User: A tryptophan on a β-strand, with a tyrosine and a phenylalanine nearby, marks this site on an outer membrane protein assembly factor BamE domain-containing protein. The binder is a nanobody, numbered sequentially along its chain rather than by an antibody scheme.

Target: MIGSMKTLFMAVVMTAMVGCATVGKDFATHNVDQIQIGETTRADIQEMFGEPWRTGIEDGKRTWTYGKYKWSAFGDAETTDLVVRFNQDGTVSSYVYNTTE

Starting nanobody: QVQLQESGGGLVQPGGSLRLSCAASGSIFFIIAMGWYRQAPGKQREQVATILSNGDTIYADSVKGRFTISRDNAKNTVYLQMNSLKPEDTAVYYCNAGTIRYSRGLTESWGQGTQVTVSS

Modelled complex:
């Protein structure tokens, strides 16, 4: 658990910018609700969101991950990511969108 | 699942040195941060040293110049070289990692802890 113990130490430190890292990059989150399962293609996803931050395979299906992740040594992490899974024919099989906002 | 295995704790005299190791294993896409926290009896857990994916390091003021965190990316392992140890460094030291796991976003993992005791 990202825990209250990290938060307690942050209450002593007045500048919250120390001890943070950001990985990934912003992506067009407003396009997420335009994804149509079974219809939207891999080419469409690339046009909507650009190059994925990472690629992989889940349960035999190609995946593309778009994400921006902020780690903090003294506070809670902030994340926004989208994982898109593709059918063999290149259409979207499913997706997962998560955000701390 | 990501597992963190610590080693290297023990008993040492003031002024001595110890080197802690922490190896991460399991289903990991990306490790965004690894580091060490410590908790002494009756005290809250505090950050000691953290190494970020870009190589930047963060140290608590009380250990700067005495402790050095380093990383072996091929082994998903971080090390904490602890020099010039003081009785105040006595604590259980916990490895901590921020990892991005497939379909689960950013999660935090903790080791079981290793005891460091600095006493004459």
């Amino acid at each position: 658990m990202i825990g209250s113990m990290k938060t307690l130490f942050m209450a002593v430190v007045m500048t919250a910018m120390v001890g943070c890292a950001t990985v990934g990059k912003d992506f067009a989150t407003h396009n997420v609700d335009q994804i149509q399962i079974g219809e939207t293609t891999r080419a469409d996803i690339q046009e909507m969101f650009g190059e994925p931050w990472r690629t992989g395979i889940e349960d035999g299906k190609r995946t593309w991950t778009y994400g921006k992740y902020k780690w903090s040594a003294f506070g809670d992490a902030e994340t926004t990511d989208l994982v898109v899974r593709f059918n063999q024919d290149g259409t979207v099989s499913s997706y997962v969108y998560n955000t701390t906002e | 699942q990501v597992q963190l295995q610590e080693s290297g704790g023990g008993l040492v005299q003031p002024g001595g040195s110890l080197r802690l190791s922490c190896a991460a294993s399991g289903s990991i896409f990306f490790i965004i941060a690894m580091g060490w926290y410590r908790q002494a009896p009756g005290k809250q857990r505090e950050q000691v040293a953290t190494i970020l994916s870009n190589g930047d390091t963060i140290y608590a003021d009380s250990v700067k110049g005495r402790f050095t965190i380093s990383r072996d990316n091929a082994k998903n392992t971080v090390y904490l070289q602890m020099n010039s140890l003081k009785p105040e460094d006595t604590a259980v030291y916990y490895c901590n990692a921020g990892t991005i796991r497939y379909s689960r976003g950013l999660t935090e993992s903790w080791g079981q802890g290793t005891q460091v005791t600095v006493s004459s």

How do they meet?

Expert: That tryptophan is the target's W71, and the nanobody's I32, A33, L106 and E108 gather around it. Elsewhere, binder I100 lies against target W53 and Y69, and binder I58 meets target F74. All structures and outcomes here are computed, and no experiment supports them.

User: What happens with I to L at position 32 in CDR1 and I to E at position 58 in CDR2?

Expert: This candidate ranks worse than the start. Binder I32 originally touches target V23, Y69 and W71, while I58 touches target G19 and F74. A charge may suit that nonpolar patch poorly, but the candidate has no reliable pose, and neither substitution can be singled out.

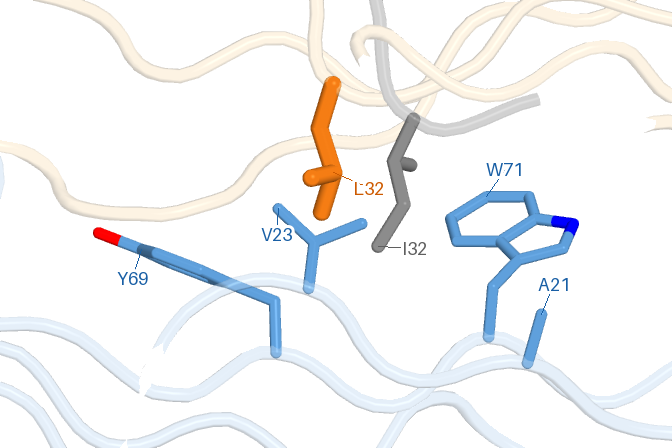
I to L at position 32, with the old side chain gray, the new one orange, and target V23, Y69 and W71 blue. Here and below, any dashes link polar atoms that lie close in one sampled model; a bond that most other predictions lack is treated as absent in the text.

User: And A to Y at position 97 with L to Q at position 106, both in CDR3?

Expert: The pair is expected to hurt. Binder A97 only grazes target W71, whereas L106 rests on target W71, A77 and T79. The new arrangement is uncertain, so crowding by tyrosine and a loss of hydrophobic cover are both just possibilities.

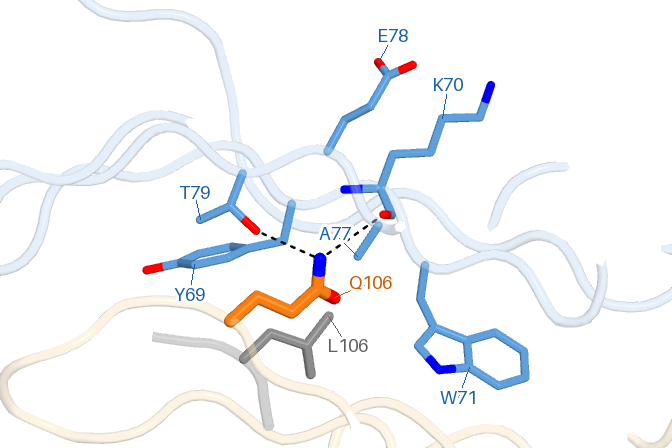
L to Q at position 106, near target W71, A77 and T79.

User: What about F to Y at position 29 in CDR1 and Y to L at position 102 in CDR3?

Expert: It ranks about the same, so the start remains the current lead. Position 29 loses its packing and backbone hydrogen bond with target R54. Position 102 gives up a hydrogen bond to target T63 and lies against target E58 and V83. The nanobody shifts, and new contacts with target T22 may compensate.

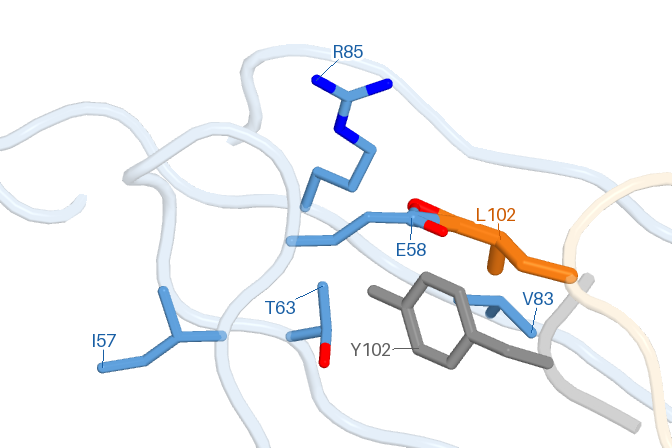
Y to L at position 102, with target E58, T63 and V83.

User: How does T to V at position 50 in CDR2 fare with G to D at position 105 in CDR3?

Expert: That is a predicted loss. Binder T50 brushes target W71 and A73, and G105 brushes target Y69 and D81. An aspartate could repel that D81, though there is no dependable pose to confirm it.

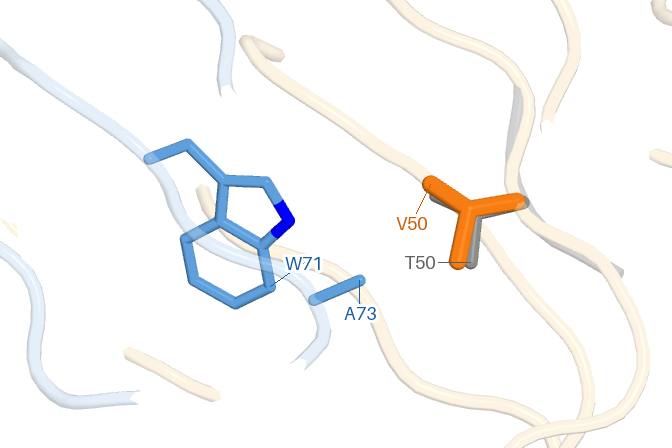
T to V at position 50, overlaid on the earlier pose beside target W71 and A73.

User: S to I at position 53 in CDR2, plus L to K at position 106?

Expert: This one ranks far worse. Binder S53 has only a glancing contact with target V23, while L106 covers part of target W71. Lysine plausibly fits that hydrophobic spot badly, but the complex cannot be modelled with confidence, and the bulkier isoleucine may contribute.

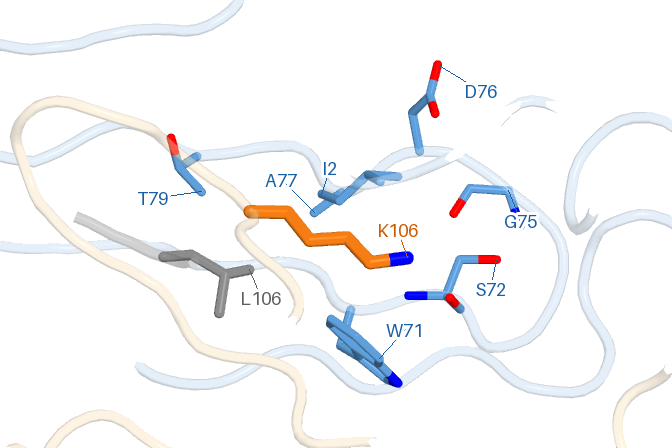
L to K at position 106, overlaid on the earlier pose near target W71, A77 and T79.

User: What of I to S at position 58 and, in CDR3, I to A at position 100?

Expert: The predicted loss is large. These isoleucines cover separate aromatic patches on the target, one at F74 and the other at W53 and Y69. Shortening both probably strips away useful packing, although no trustworthy pose emerges.

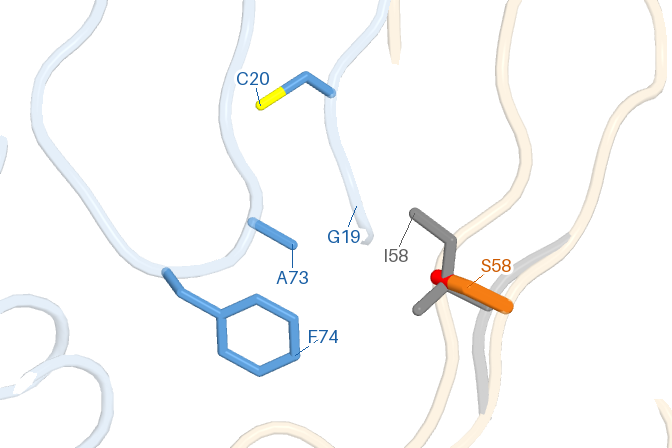
I to S at position 58, overlaid on the earlier pose by target G19 and F74.

User: Take F to S at position 29 with E to D at position 108 in CDR3.

Expert: The ranking is essentially unchanged, and neither is kept. Position 29 lets go of target R54, and position 108 of target W71. The nanobody resettles, with its Q47 hydrogen bonding to the backbone of target S72 and its L52 reaching target T22 and V23, which may offset the losses.

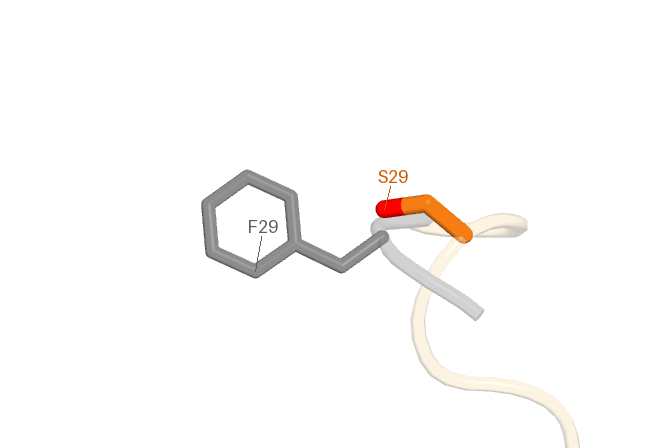
F to S at position 29, with the old binder overlaid on the new pose.

User: How about I to L at position 58 and Y to R at position 102?

Expert: Together they are expected to help, and this candidate becomes the current lead. Binder L58 stays on target F74 and trades target G19 for the more hydrophobic V18. Binder R102 loses the tyrosine's bond to target T63 and only skims target E58. Hydrogen bonds also appear from binder E108 to target W71 and from the binder's L106 backbone to target T79. Either substitution could be responsible.

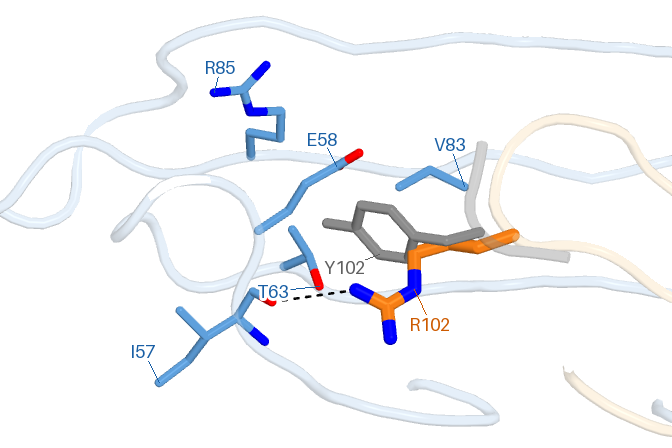
Y to R at position 102, with target E58, T63 and R85.

User: In CDR3, what do R to G at position 101 and R to A at position 104 do?

Expert: They bring a predicted gain, and both are carried forward. Neither arginine holds a consistent target contact. Afterwards, the backbones of binder G101 and R102 hydrogen bond to target R54, and A104 lightly touches target D81. Shedding two bulky positive side chains may let the loop approach the target's arginine, though the hydrogen bonds just gained to target W71 and T79 disappear.

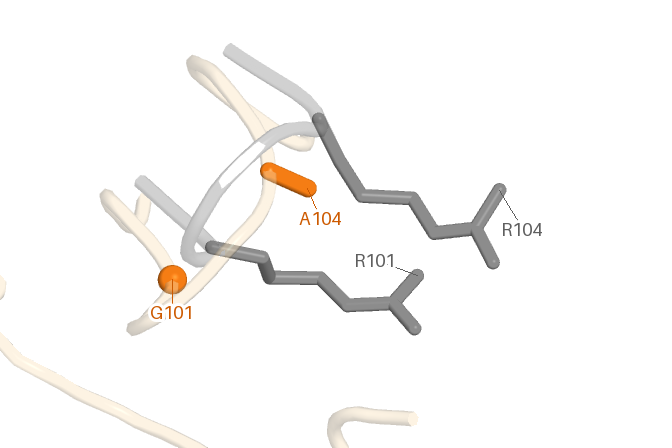
R to G at position 101 and R to A at position 104 on the binder.

User: And F to E at position 29 alone?

Expert: It ranks worse than the current lead, where F29 lies against target W53 and R54. Glutamate makes no lasting contact, despite its opposite charge to that arginine. The pose moves, and the nanobody's framework residues Y37 and Q47 lose their respective contacts with target A73 and F74. The ring seems to help seat this lead, although earlier paired substitutions replace it without a net cost.

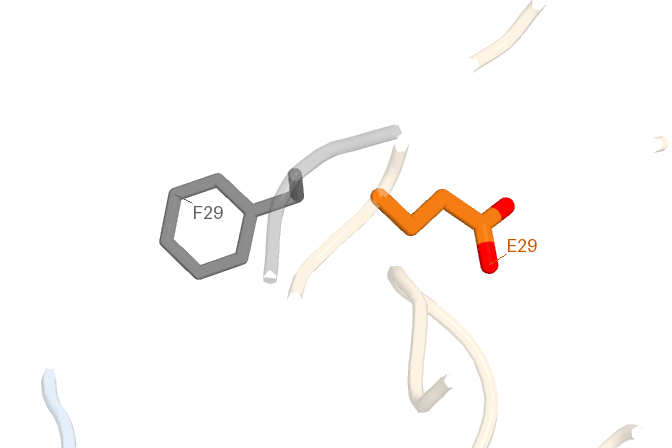
F to E at position 29, with the old binder superimposed on the new pose.

User: What does R to Q at position 102 do?

Expert: It makes no appreciable difference to the ranking, so R102 stays. Both residues bond to target R54 through their backbone, which probably explains why the charge is dispensable.

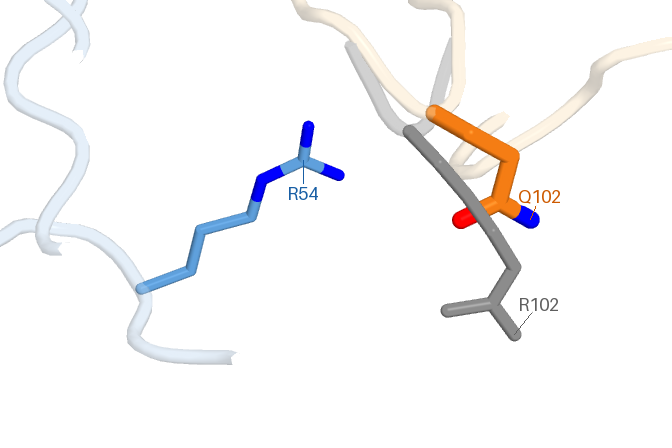
R to Q at position 102, beside target R54.

User: L to N at position 58?

Expert: That is expected to hurt a great deal. Asparagine still meets target F74, as leucine does, and adds target A73, but binder Y37 loses its bond to the A73 backbone and binder T50 comes off target W71. The two side chains are similar in size, which suggests that nonpolar character matters here.

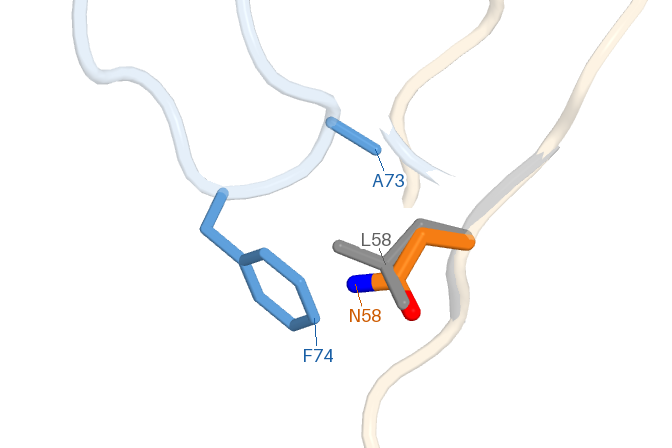
L to N at position 58 near target A73 and F74, with the old binder overlaid on the new pose.

User: L to F at position 106?

Expert: It ranks better and becomes the current lead. Phenylalanine touches the same target residues as leucine, namely Y69, W71, A77 and T79, and binder I32 regains contact with target Y69. A broader, flat ring probably fills this aromatic surface more fully.

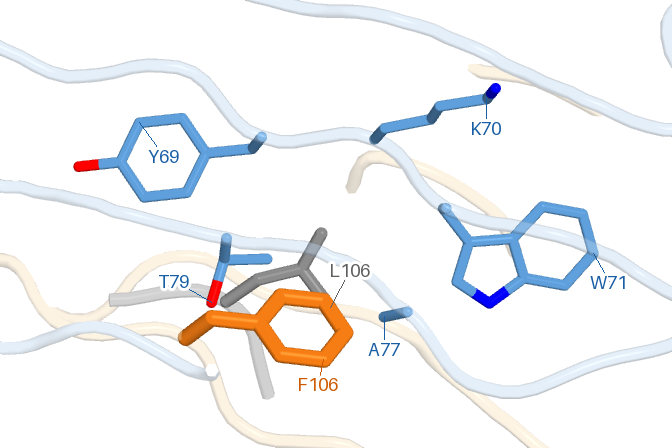
L to F at position 106, among target Y69, W71, A77 and T79.

User: What follows from S to K at position 103 in CDR3 and F to N at position 106?

Expert: A large predicted loss follows. Binder S103's hydrogen bond to target E58 goes, as does all of F106's packing. In the shifted pose, K103's backbone bonds to target N98, which N106 scarcely reaches. Losing the ring is a likely cause, but the lysine is not assessed separately.

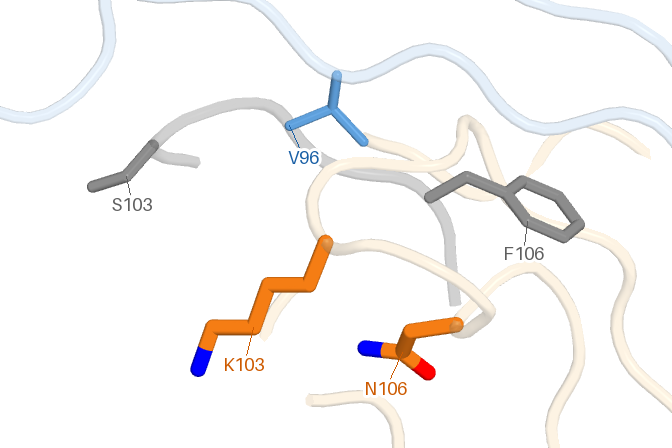
S to K at position 103 and F to N at position 106 with target V96, the old binder overlaid on the new pose.

User: Consider G to A at position 98 and A to R at position 104, both in CDR3.

Expert: The candidate ranks worse. Binder A98 makes fuller contact with target W71 than glycine does, but R104 leaves alanine's place near target T65, Y69, D81 and V83 and merely grazes target N98. Backbone bonds from binder R102 to target R54 and from binder G105 to target D81 are lost, though other bonds form. Arginine may be too large for that space.

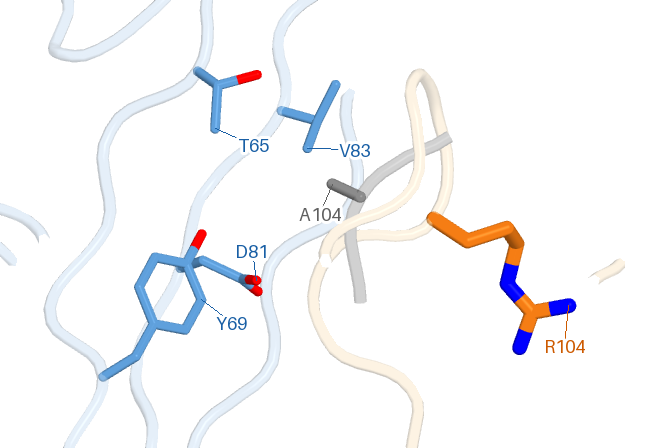
A to R at position 104, with target T65, Y69, D81 and V83.

User: What about G to P at position 105?

Expert: Proline is expected to hurt. The glycine backbone hydrogen bonds to target D81, whereas proline hardly touches it. Proline has no amide hydrogen to donate and restricts the backbone, and either property could cost that bond.

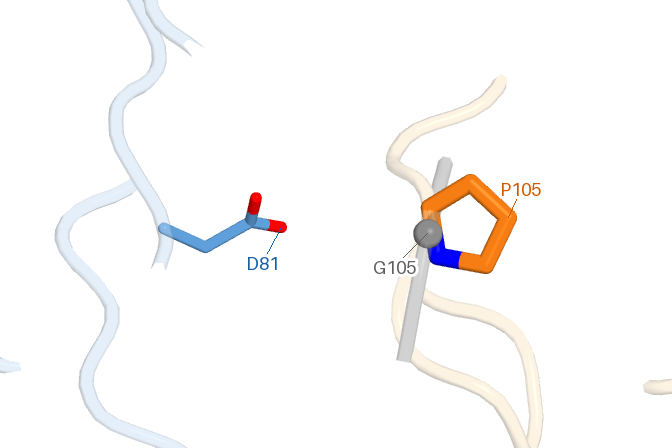
G to P at position 105, beside target D81.

User: In CDR1, how do F to S at position 29 and A to V at position 33 fare?

Expert: They rank far worse. Serine abandons target W53 and R54, while valine keeps alanine's contact with target W71. The nanobody shifts and loses its framework contacts with target A73 and F74. Since the same serine is tolerated in an earlier pair, the cause may be valine's bulk or a greater reliance on F29 in this lead.

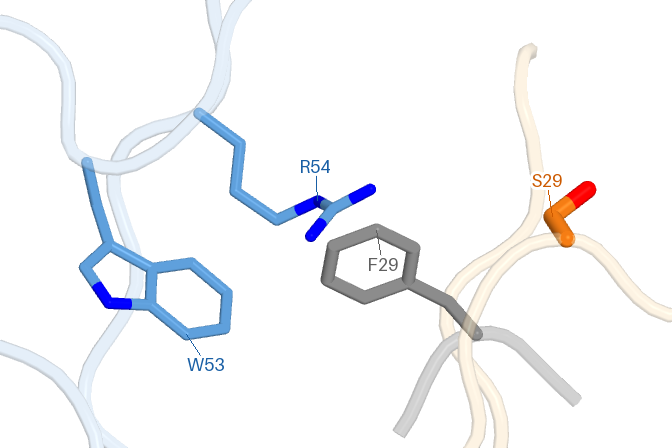
F to S at position 29, with target W53 and R54.

User: And I to T at position 32 with L to M at position 58?

Expert: This is a large predicted loss. Of isoleucine's target partners V23, Y69 and W71, threonine retains only W71. Methionine meets target A73 in place of V18 and F74, and the pose changes. Two hydrophobic patches are disturbed at once, so their shares are unclear.

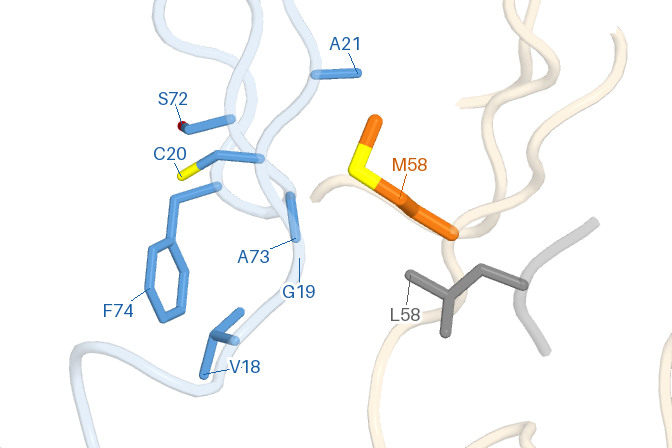
L to M at position 58, near target V18, A73 and F74.

User: What happens with I to V at position 100 and R to Y at position 102?

Expert: The pair ranks worse and is not kept. The shorter valine holds target Y69 but loses target W53, and tyrosine lacks the backbone bond that R102 makes to target R54. Either loss could account for it.

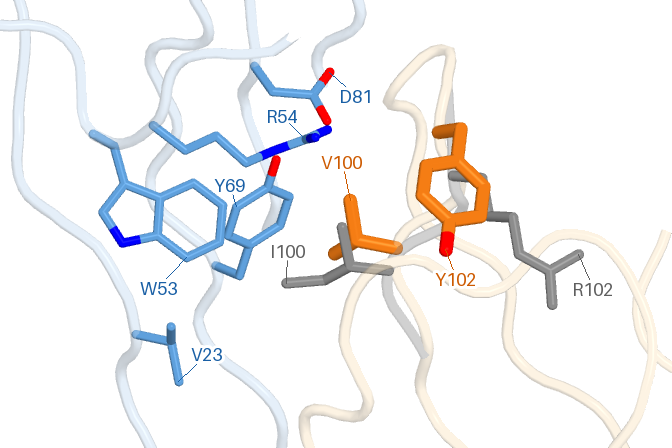
I to V at position 100 and R to Y at position 102, with target W53, R54 and Y69.

User: Which design comes out best overall?

Expert: The current lead does, with I to L at position 58, R to G at position 101, Y to R at position 102, R to A at position 104 and L to F at position 106. It ranks far better than the start, and its interface is predicted with moderate confidence.

Its sequence is: QVQLQESGGGLVQPGGSLRLSCAASGSIFFIIAMGWYRQAPGKQREQVATILSNGDTLYADSVKGRFTISRDNAKNTVYLQMNSLKPEDTAVYYCNAGTIGRSAGFTESWGQGTQVTVSS

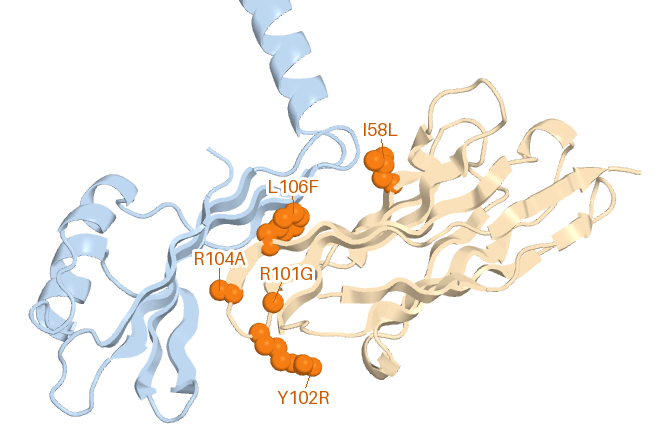
The whole final complex, with the target pale blue, the binder pale orange and side chains that differ from the start as orange spheres.

User: What does this target want from a binder?

Expert: The predictions favor hydrophobic cover for its aromatic residues. On the binder, that means phenylalanine at 106 and isoleucine at 32 against target Y69 and W71, leucine at 58 against target V18 and F74, and F29 and I100 against target W53. Single substitutions support the choices at 29, 58 and 106, while the evidence for 32 and 100, and for keeping alanine at 33, comes from pairs.

In CDR3, they favor small residues at 101, 104 and 105, with the loop's backbone bonding to target R54 and D81 and its S103 to target E58. Position 102 accepts arginine or glutamine. They disfavor polar or charged side chains at 58 and 106, glutamate at 29, proline at 105 and, less certainly, bulk at 104 or a shorter side chain at 100.